# Swaps in a minibinder for a bacterial carbohydrate-binding protein

The target, a bacterial carbohydrate-binding protein or one domain of it: MRKTIIAPSAPTHDQPDVQWLNVPDIAHIAITSEAPDYPIENVFALTATSGWRAATSGPQILNLTFDQPQDLKCIWLKFIETEHQRTQEFLLSYSKDQGQIFHELVRQQWNFNPQNATQEIENIQVDLTAVTTLQLVITPDMSNSPLTASLCEWRMA

The starting binder, 82 residues long: MEVRIRVFEGNTTDEDDLLFEFTAEATDAGELRGMSDVIEDAYRDYLRRVGRRANPETQRAEVLPPAGTPYYSNINAAPEPQ

Predicted starting complex, target first:
């Protein structure tokens, strides 16, 4: 009997076998806003949290600067939206010169739908050396609604 | 500008999973980034032409402008509500 093993789509099995950097210990972050119950520290936790949310509408900038340049092989992003239909976009960029010049890595949008599209997981394979800065620009909704940007997890190795 | 749009089977952008591609016109980056409805319509037209049901998994699309960074999106693949 022919048989196919289908990988589950559930996120609990998709986490890579990677030792994540302890980002809070090796970097600082500058952000445009955060809601009081959703501080940016949540995205770097290695346990389940409520994530980060912006306190203001419109595009948000998350600018992560390492204390020392890092070599990166993997960048993990997770977004959750269970209540609203919206199209959130992110642009991930890196710099080797402390943010003077940025190079785009990935621009991607996700059409969230409470009925069947509540989660976006991105495991971005890279081969970067001497990275001083990672930047996320998050547009909360391409339809210009008053929704605020959100991010659940941001990990890197 | 003329953009090339590539639609894939499942939550992937592997070349072996390419379903179809088409071109569309976009006048600026804002119009390019707002193409979800165009892409979804093209996917549903494709399914109708080939006599297929929608794949319940999320599909991915790659949007290729003539210059600049490729842009990625998903397609909500659930069957249309009646």
């Amino acid at each position: 009997m022919r048989k196919t093993i289908i990988a589950p789509s559930a996120p609990t099995h998709d986490q890579p076998d990677v030792q994540w950097l302890n980002v809070p210990d090796i970097a600082h972050i500058a952000i445009t806003s955060e809601a009081p119950d959703y501080p940016i520290e949540n995205v770097f936790a290695l346990t389940a949290t409520s994530g980060w949310r912006a306190a203001t509408s419109g595009p948000q900038i998350l600018n992560l600067t390492f204390d020392q340049p890092q070599d990166l092989k993997c960048i993990w992003l997770k977004f959750i939206e269970t209540e609203h239909q919206r199209t959130q976009e992110f642009l991930l960029s890196y710099s080797k010169d402390q943010g003077q010049i940025f190079h785009e890595l990935v621009r991607q949008q996700w059409n969230f739908n409470p009925q069947n599209a509540t989660q976006e997981i991105e495991n971005i394979q890279v081969d970067l050396t001497a990275v001083t800065t990672l930047q996320l620009v998050i547009t909360p909704d391409m339809s210009n609604s008053p929704l605020t940007a959100s991010l659940c997890e941001w990990r890197m190795a | 500008m003329e953009v090339r749009i590539r639609v894939f089977e499942g939550n992937t952008t592997d070349e072996d999973d390419l379903l179809f591609e088409f071109t569309a016109e976009a006048t600026d980056a804002g119009e390019l980034r707002g193409m979800s409805d165009v892409i979804e319509d093209a996917y549903r037209d494709y399914l109708r032409r080939v006599g297929r049901r929608a794949n319940p998994e999320t599909q991915r699309a790659e949007v290729l402008p003539p210059a600049g960074t490729p842009y990625y999106s998903n397609i909500n693949a659930a069957p249309e509500p009646q």

The site lies mostly on the target's strands, around R107, Q108, Q109, W110 and N111. The binder's fourth strand runs alongside, with Y72 making backbone hydrogen bonds to target R107 and Q109. Binder R33 and R60 form salt bridges with target E89 and E122 respectively, while binder T58, R60 and N74 rest against target W110.

All structures and binding effects here are computed predictions, and experiments might show otherwise. Each trial alters the working design, meaning the best binder so far.

## Trial 1: E31R

Binder E31, in the first helix, has no lasting contact with the target. Does E31R favour binding or disfavour it?

Prediction: Favours it strongly, and the swap enters the working design. R31 lies near target R107, a pairing of like charges that does not explain the gain. Removing an acid from the vicinity of target E89 may contribute.

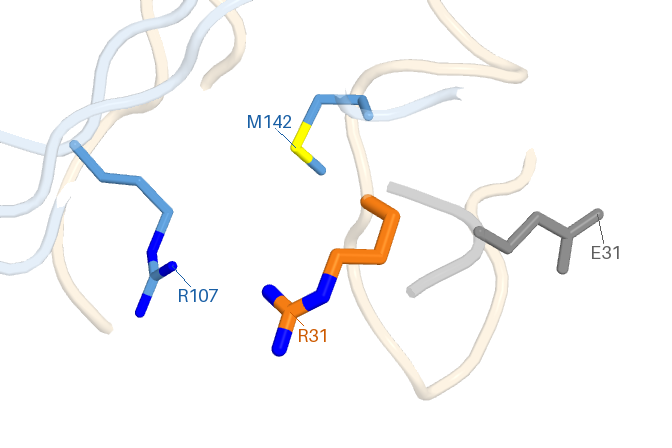
E31R near target R107 and M142, with the old side chain gray, the new one orange and target residues blue, as in every close-up. Dashes in these pictures mark polar contacts in a single prediction; the text goes by what most predictions agree on, which may be fewer bonds.

## Trial 2: R31Y

Binder R31 sits close to the positive charge of target R107. Would R31Y tighten or loosen the grip on the target?

Prediction: Loosen it, so R31 stays. The tyrosine leans on target M142, but this position may suit a flexible polar chain better than a bulky ring.

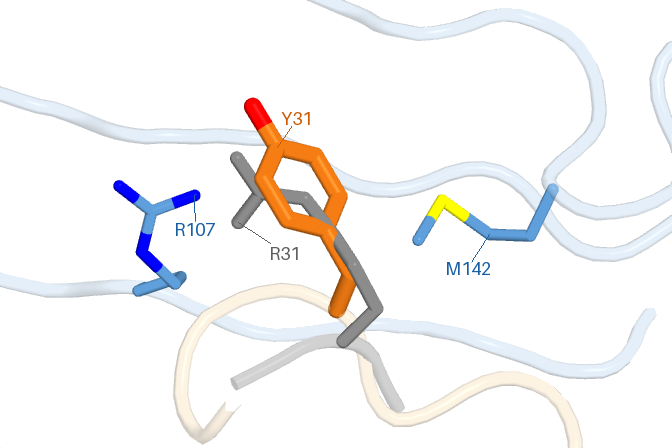
R31Y with target R107 and M142.

## Trial 3: P70Y

Binder P70, in the loop before the fourth strand, only grazes target R107. What outcome would you predict for P70Y on complex formation?

Prediction: Complex formation is disfavoured, and proline is kept. Y70 rests on target R107 and binder Y71 gains contact with target Q108. However, binder Y72 loses its backbone bond to R107, and binder S36 and S73 lose hydrogen bonds to target Q109. The added packing seems a poor trade for these bonds.

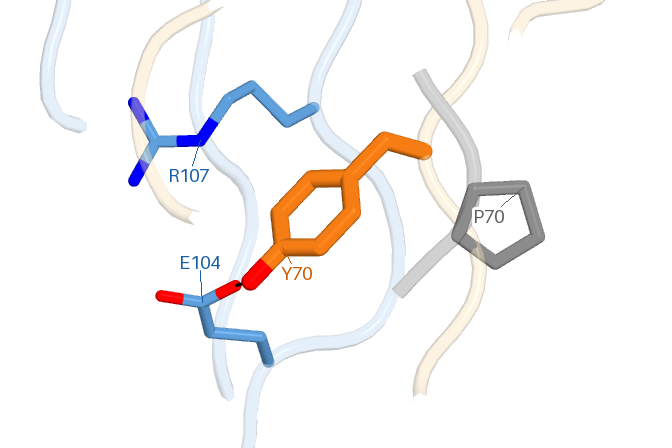
P70Y with target E104 and R107.

## Trial 4: Y72F + A77N

Binder Y72 pairs its backbone with target R107 and Q109 and lies against Q108. A77, in a binder loop, has no regular partner. Does Y72F + A77N favour binding or disfavour it?

Prediction: Disfavours it heavily, and both swaps are dropped. No reliable bound arrangement emerges. The tyrosine hydroxyl may matter, but its loss cannot be separated from the change at 77.

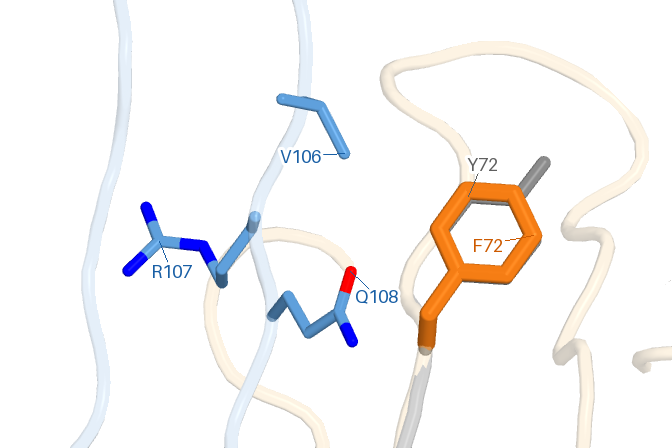
Y72F with target V106, R107 and Q108.

## Trial 5: L32A + R60A

Binder L32, in the first helix, touches target Q109. Binder R60, in the third strand, lies against target W110 and forms a salt bridge with E122. Would L32A + R60A tighten or loosen the grip?

Prediction: Loosen it greatly, so neither is adopted. The binder can no longer be placed with confidence. Alanines offer little packing surface and no charge, which probably explains the loss, though either swap could be responsible.

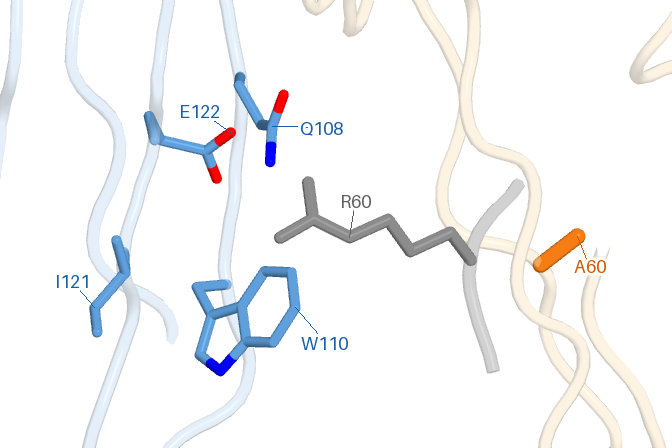
R60A with target Q108, W110, I121 and E122.

## Trial 6: Y71E

Binder Y71, in the fourth strand, rests against target R107. How would Y71E affect complex formation?

Prediction: Complex formation is strongly disfavoured, and Y71 remains. Glutamate might seem a natural partner for arginine, yet the variant finds no convincing fit. This spot probably needs the broad face of a ring more than an opposite charge.

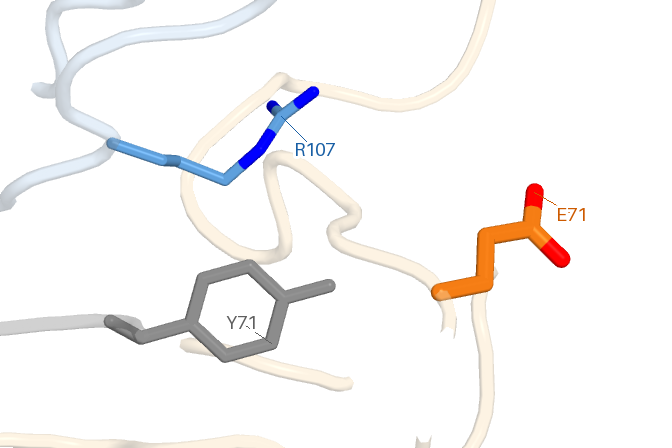
Y71E overlaid on the earlier pose, beside target R107.

## Trial 7: N11V + P70E

In the binder's loops, N11 brushes target W110 and P70 brushes target R107. Does N11V + P70E favour binding or disfavour it?

Prediction: Disfavours it sharply, and the pair is discarded. The complex is too uncertain for contacts to be read. Losing proline could slacken the approach to the fourth strand, but the valine may also be costly.

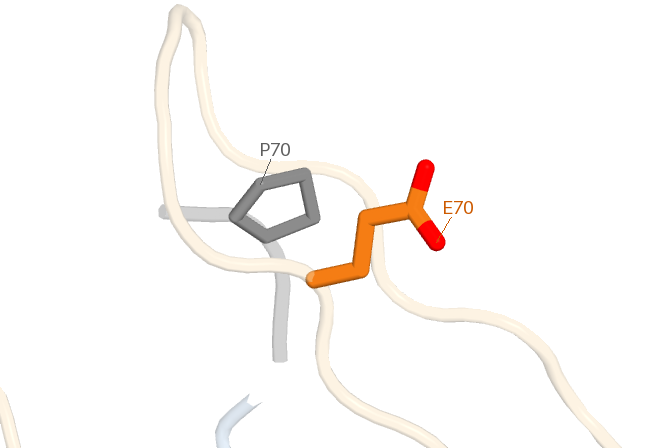
P70E, with no target residue near enough to draw.

## Trial 8: A29E + S73T

Binder A29, in the first helix, has no steady partner on the target. Binder S73, in the fourth strand, touches target Q109 and hydrogen-bonds to it. Would A29E + S73T tighten or loosen the grip?

Prediction: Tighten it, and both swaps join R31 in the working design. T73 keeps the serine's contacts, and E29 makes none that persist. Threonine's preference for strands may steady the binding edge, although neither swap can be credited alone.

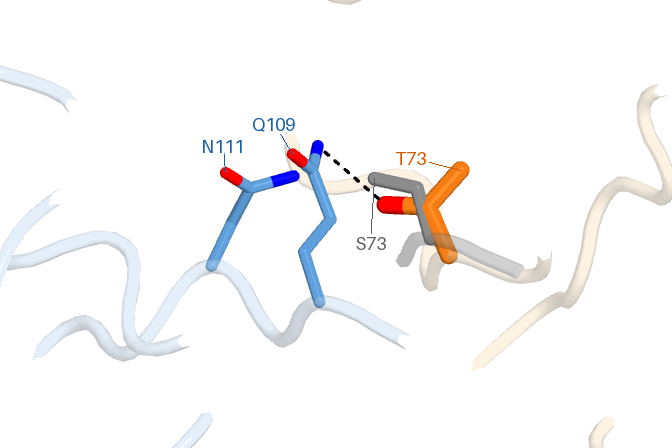
S73T with target Q109 and N111.

## Trial 9: M35Q

Binder M35, in the second helix, does not consistently touch the target. Can you predict the effect of M35Q on complex formation?

Prediction: Complex formation is heavily disfavoured, so methionine stays. The variant has no dependable pose, and interface contacts offer no explanation. M35 may support the binder's own fold in a way that polar glutamine cannot.

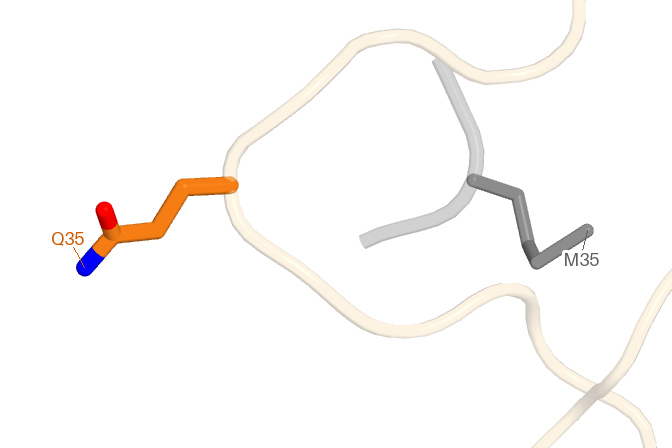
M35Q overlaid on the earlier pose, with no target residue in drawing range.

## Trial 10: R33N

In the working design, R33 of the first helix only skims target M142. Does R33N favour binding or disfavour it?

Prediction: Disfavours it by a wide margin, and arginine is retained. N33 lightly touches target Q109 and M142, while binder Y72 trades its packing against target Q108 for a backbone hydrogen bond. Asparagine lacks the reach and charge that let R33 pair with target E89 in the starting design, which may be the cost.

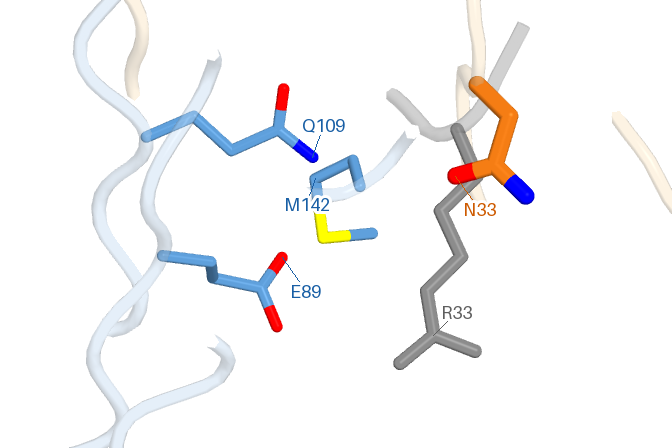
R33N with target E89, Q109 and M142.

## Trial 11: R31S

Binder R31 now forms a salt bridge with target E89 while staying near target R107. Would R31S tighten or loosen the grip?

Prediction: Loosen it considerably, so the swap is rejected. S31 has no stable target contact. Binder Y71 loses its hydrogen bond and packing with target E89, although binder T69 gains contact with target V106. Serine may be too short, or too weak a helix former, for this position.

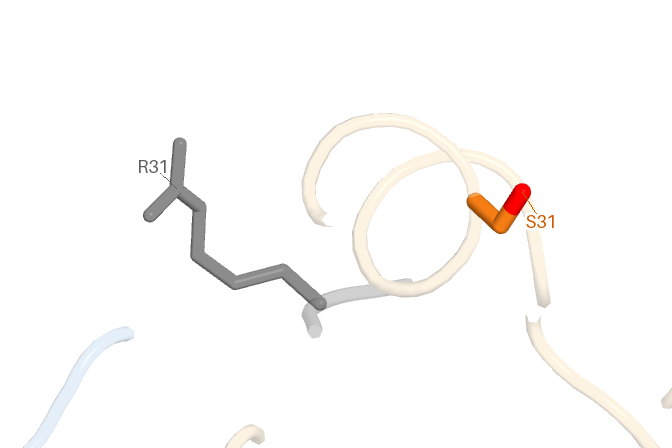
R31S with the old binder overlaid on the new pose and no target residue close enough to show.

## Trial 12: Y72Q

Binder Y72 lies against target Q108, between its backbone bonds to R107 and Q109. What would Y72Q do to complex formation?

Prediction: Complex formation is strongly disfavoured, and tyrosine stays. Q72 keeps the pairing with target Q109 and bonds through its backbone to Q108, but loses the packing and the R107 pairing. Binder T73 gains a bond to the Q109 backbone, while binder S36 lets go of Q109 and binder Y71 of target E89. The ring probably helps hold the strands aligned.

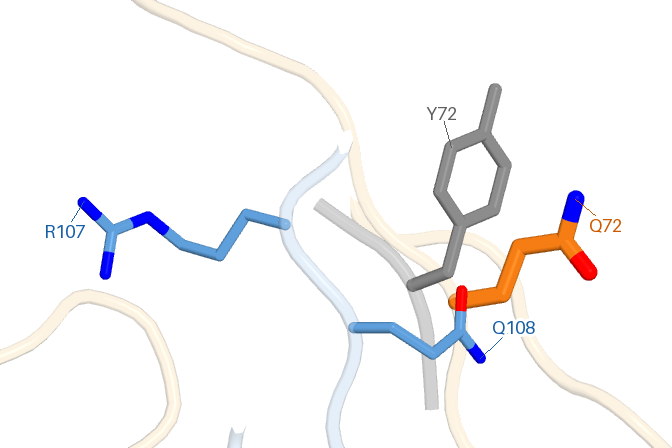
Y72Q with target R107 and Q108.

## Trial 13: A78Q

Binder A78, in the loop after the fourth strand, makes no persistent target contact. Does A78Q favour binding or disfavour it?

Prediction: Disfavours it greatly, and alanine is kept. Q78 just reaches target N116, while the links from binder S36 to target Q109 and from binder Y71 to target E89 disappear. The longer side chain may nudge the binder out of position.

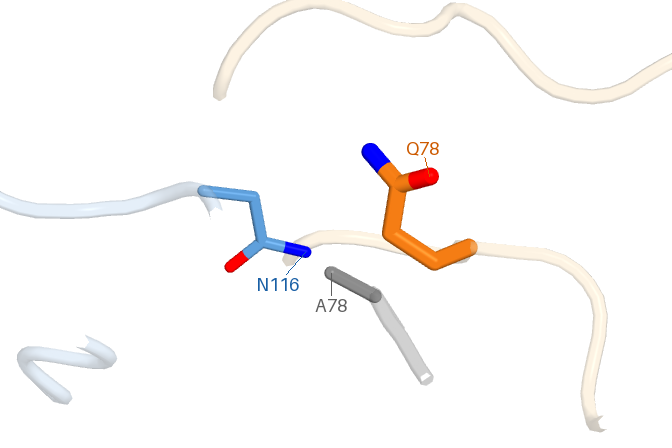
A78Q beside target N116, with the old binder overlaid on the new pose.

## Trial 14: N11L

Binder loop residue N11 makes only glancing contact with target W110. Would N11L tighten or loosen the grip?

Prediction: Loosen it a great deal, so N11 remains. Leucine does settle against W110, and the contacts leave the loss unexplained. Asparagine may support a loop shape that hydrophobic replacements do not.

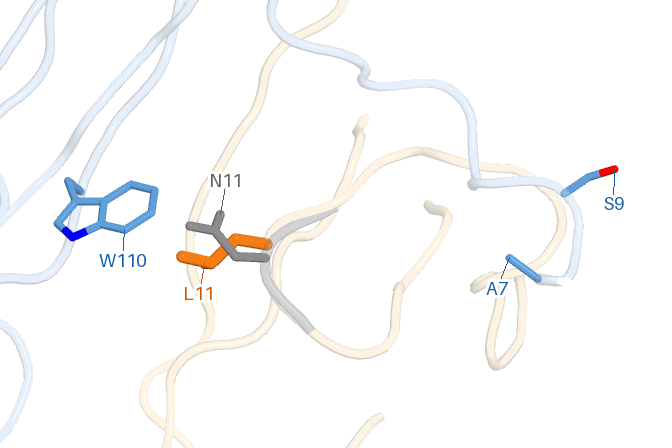
N11L with target A7, S9 and W110.

## Trial 15: T73A

Binder T73 presses against target Q109 and hydrogen-bonds to it. What outcome do you expect for T73A on complex formation?

Prediction: Complex formation is sharply disfavoured, and threonine is retained. No trustworthy pose is found. Alanine gives up both the hydroxyl and the branched shape that suits a strand, and either could matter.

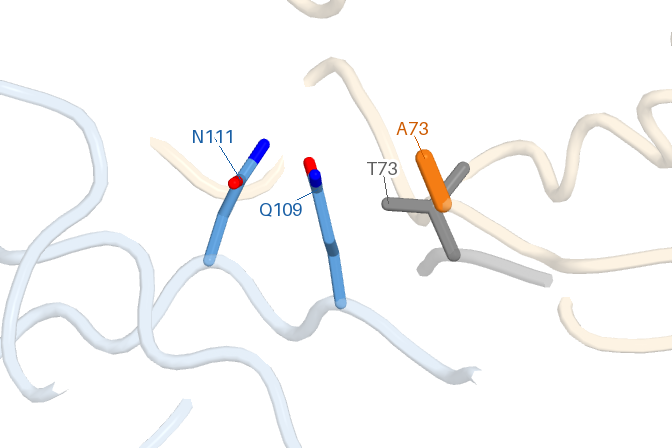
T73A with target Q109 and N111.

## Trial 16: R33K + T73R

Binder R33 grazes target M142, and binder T73 bonds to and rests on target Q109. Does R33K + T73R favour binding or disfavour it?

Prediction: Disfavours it severely, and neither swap is kept. The binder's placement becomes uncertain. Arginine may crowd the space that a small hydroxyl-bearing residue fills at 73, though the lysine could share the blame.

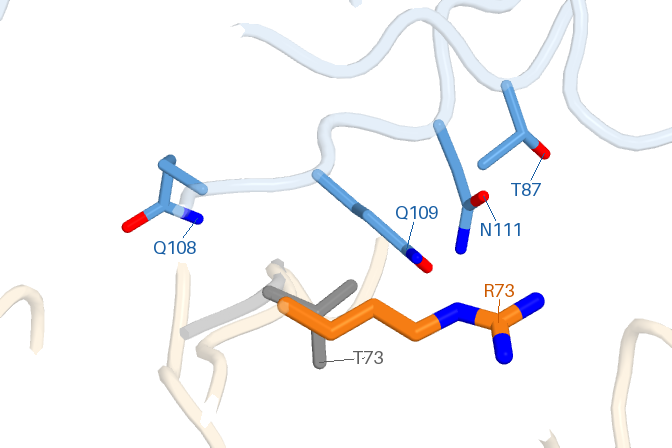
T73R with target T87, Q108, Q109 and N111.

## Trial 17: Y72W + P81L

Binder Y72 pairs with target R107 and Q109 and covers Q108. P81, in the binder's tail, has no settled contact. Would Y72W + P81L tighten or loosen the grip?

Prediction: Loosen it, leaving the working design unchanged. W72 preserves the tyrosine's contacts and L81 adds none, but binder S36 loses its bond to target Q109 and binder Y71 parts from target E89. A larger ring may disturb its neighbours, although the tail swap cannot be ruled out.

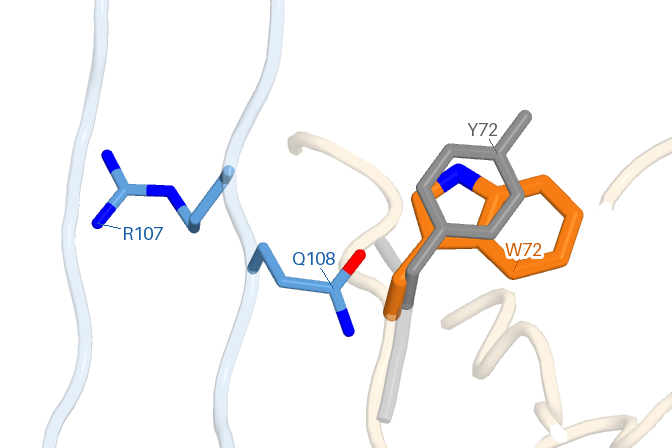
Y72W with target R107 and Q108.

## Trial 18: R31Q

Binder R31 holds its salt bridge to target E89, close to the like charge of target R107. What is the outcome of R31Q on complex formation?

Prediction: Complex formation is favoured, and Q31 enters the working design. The glutamine has no lasting target contact, but the binder shifts. Binder R33 regains its salt bridge with target E89 and its backbone bond to Q109, and binder Y72 adds a backbone bond to target Q108. Binder S36 releases Q109, and binder Y71 releases E89. Glutamine may keep a long, polar, helix-friendly chain at 31 while easing repulsion and leaving E89 to R33.

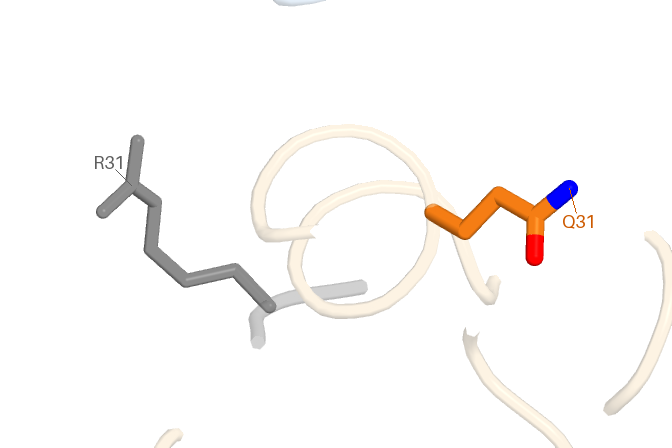
R31Q with the old binder overlaid on the new pose and no target residue near enough to appear.

## The resulting design: A29E + E31Q + S73T

The best design overall comes from trial 18. It has a confidently modelled interface and is predicted to bind far better than the starting binder.

Its sequence: MEVRIRVFEGNTTDEDDLLFEFTAEATDEGQLRGMSDVIEDAYRDYLRRVGRRANPETQRAEVLPPAGTPYYTNINAAPEPQ

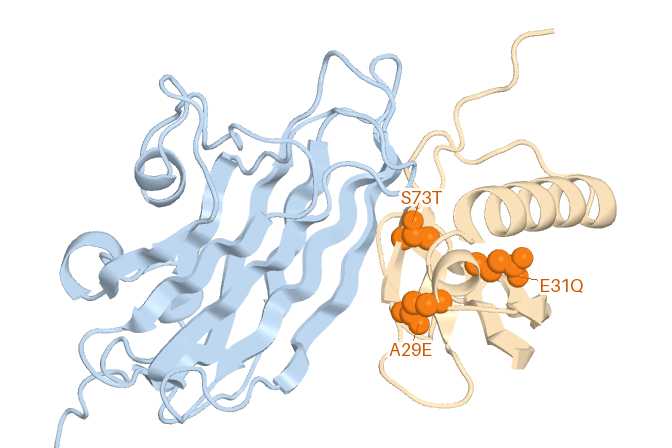
The whole final complex, with the target pale blue, the binder pale orange and the side chains changed by A29E + E31Q + S73T as orange spheres.

## What this target wants from a binder

The predictions favour a binder strand paired with the target's R107 to N111 stretch. Tyrosine suits binder position 71, lying against target R107 and Q109, and position 72, which touches target V106 and supplies the backbone pairing. Position 73 does best with a small hydroxyl-bearing side chain. In the final design, T73 joins binder N74 and S36 in hydrogen-bonding to target N111.

Around this strand, the favoured anchors are arginines at binder positions 33 and 60, which reach target E89 and E122. Binder T58, R60 and N74 gather around target W110, and binder T69 bonds to target E104. At binder position 31, a long polar side chain without negative charge fares best, with glutamine ahead of arginine.

The predictions argue against replacing the rings at 71 and 72 with polar chains, shortening R33, or adding bulk at 70 and 78. They also favour keeping binder N11 and M35, which hardly meet the target. Extra packing alone is best not pursued here: Y31, Y70 and L11 each add some, and each lowers predicted binding.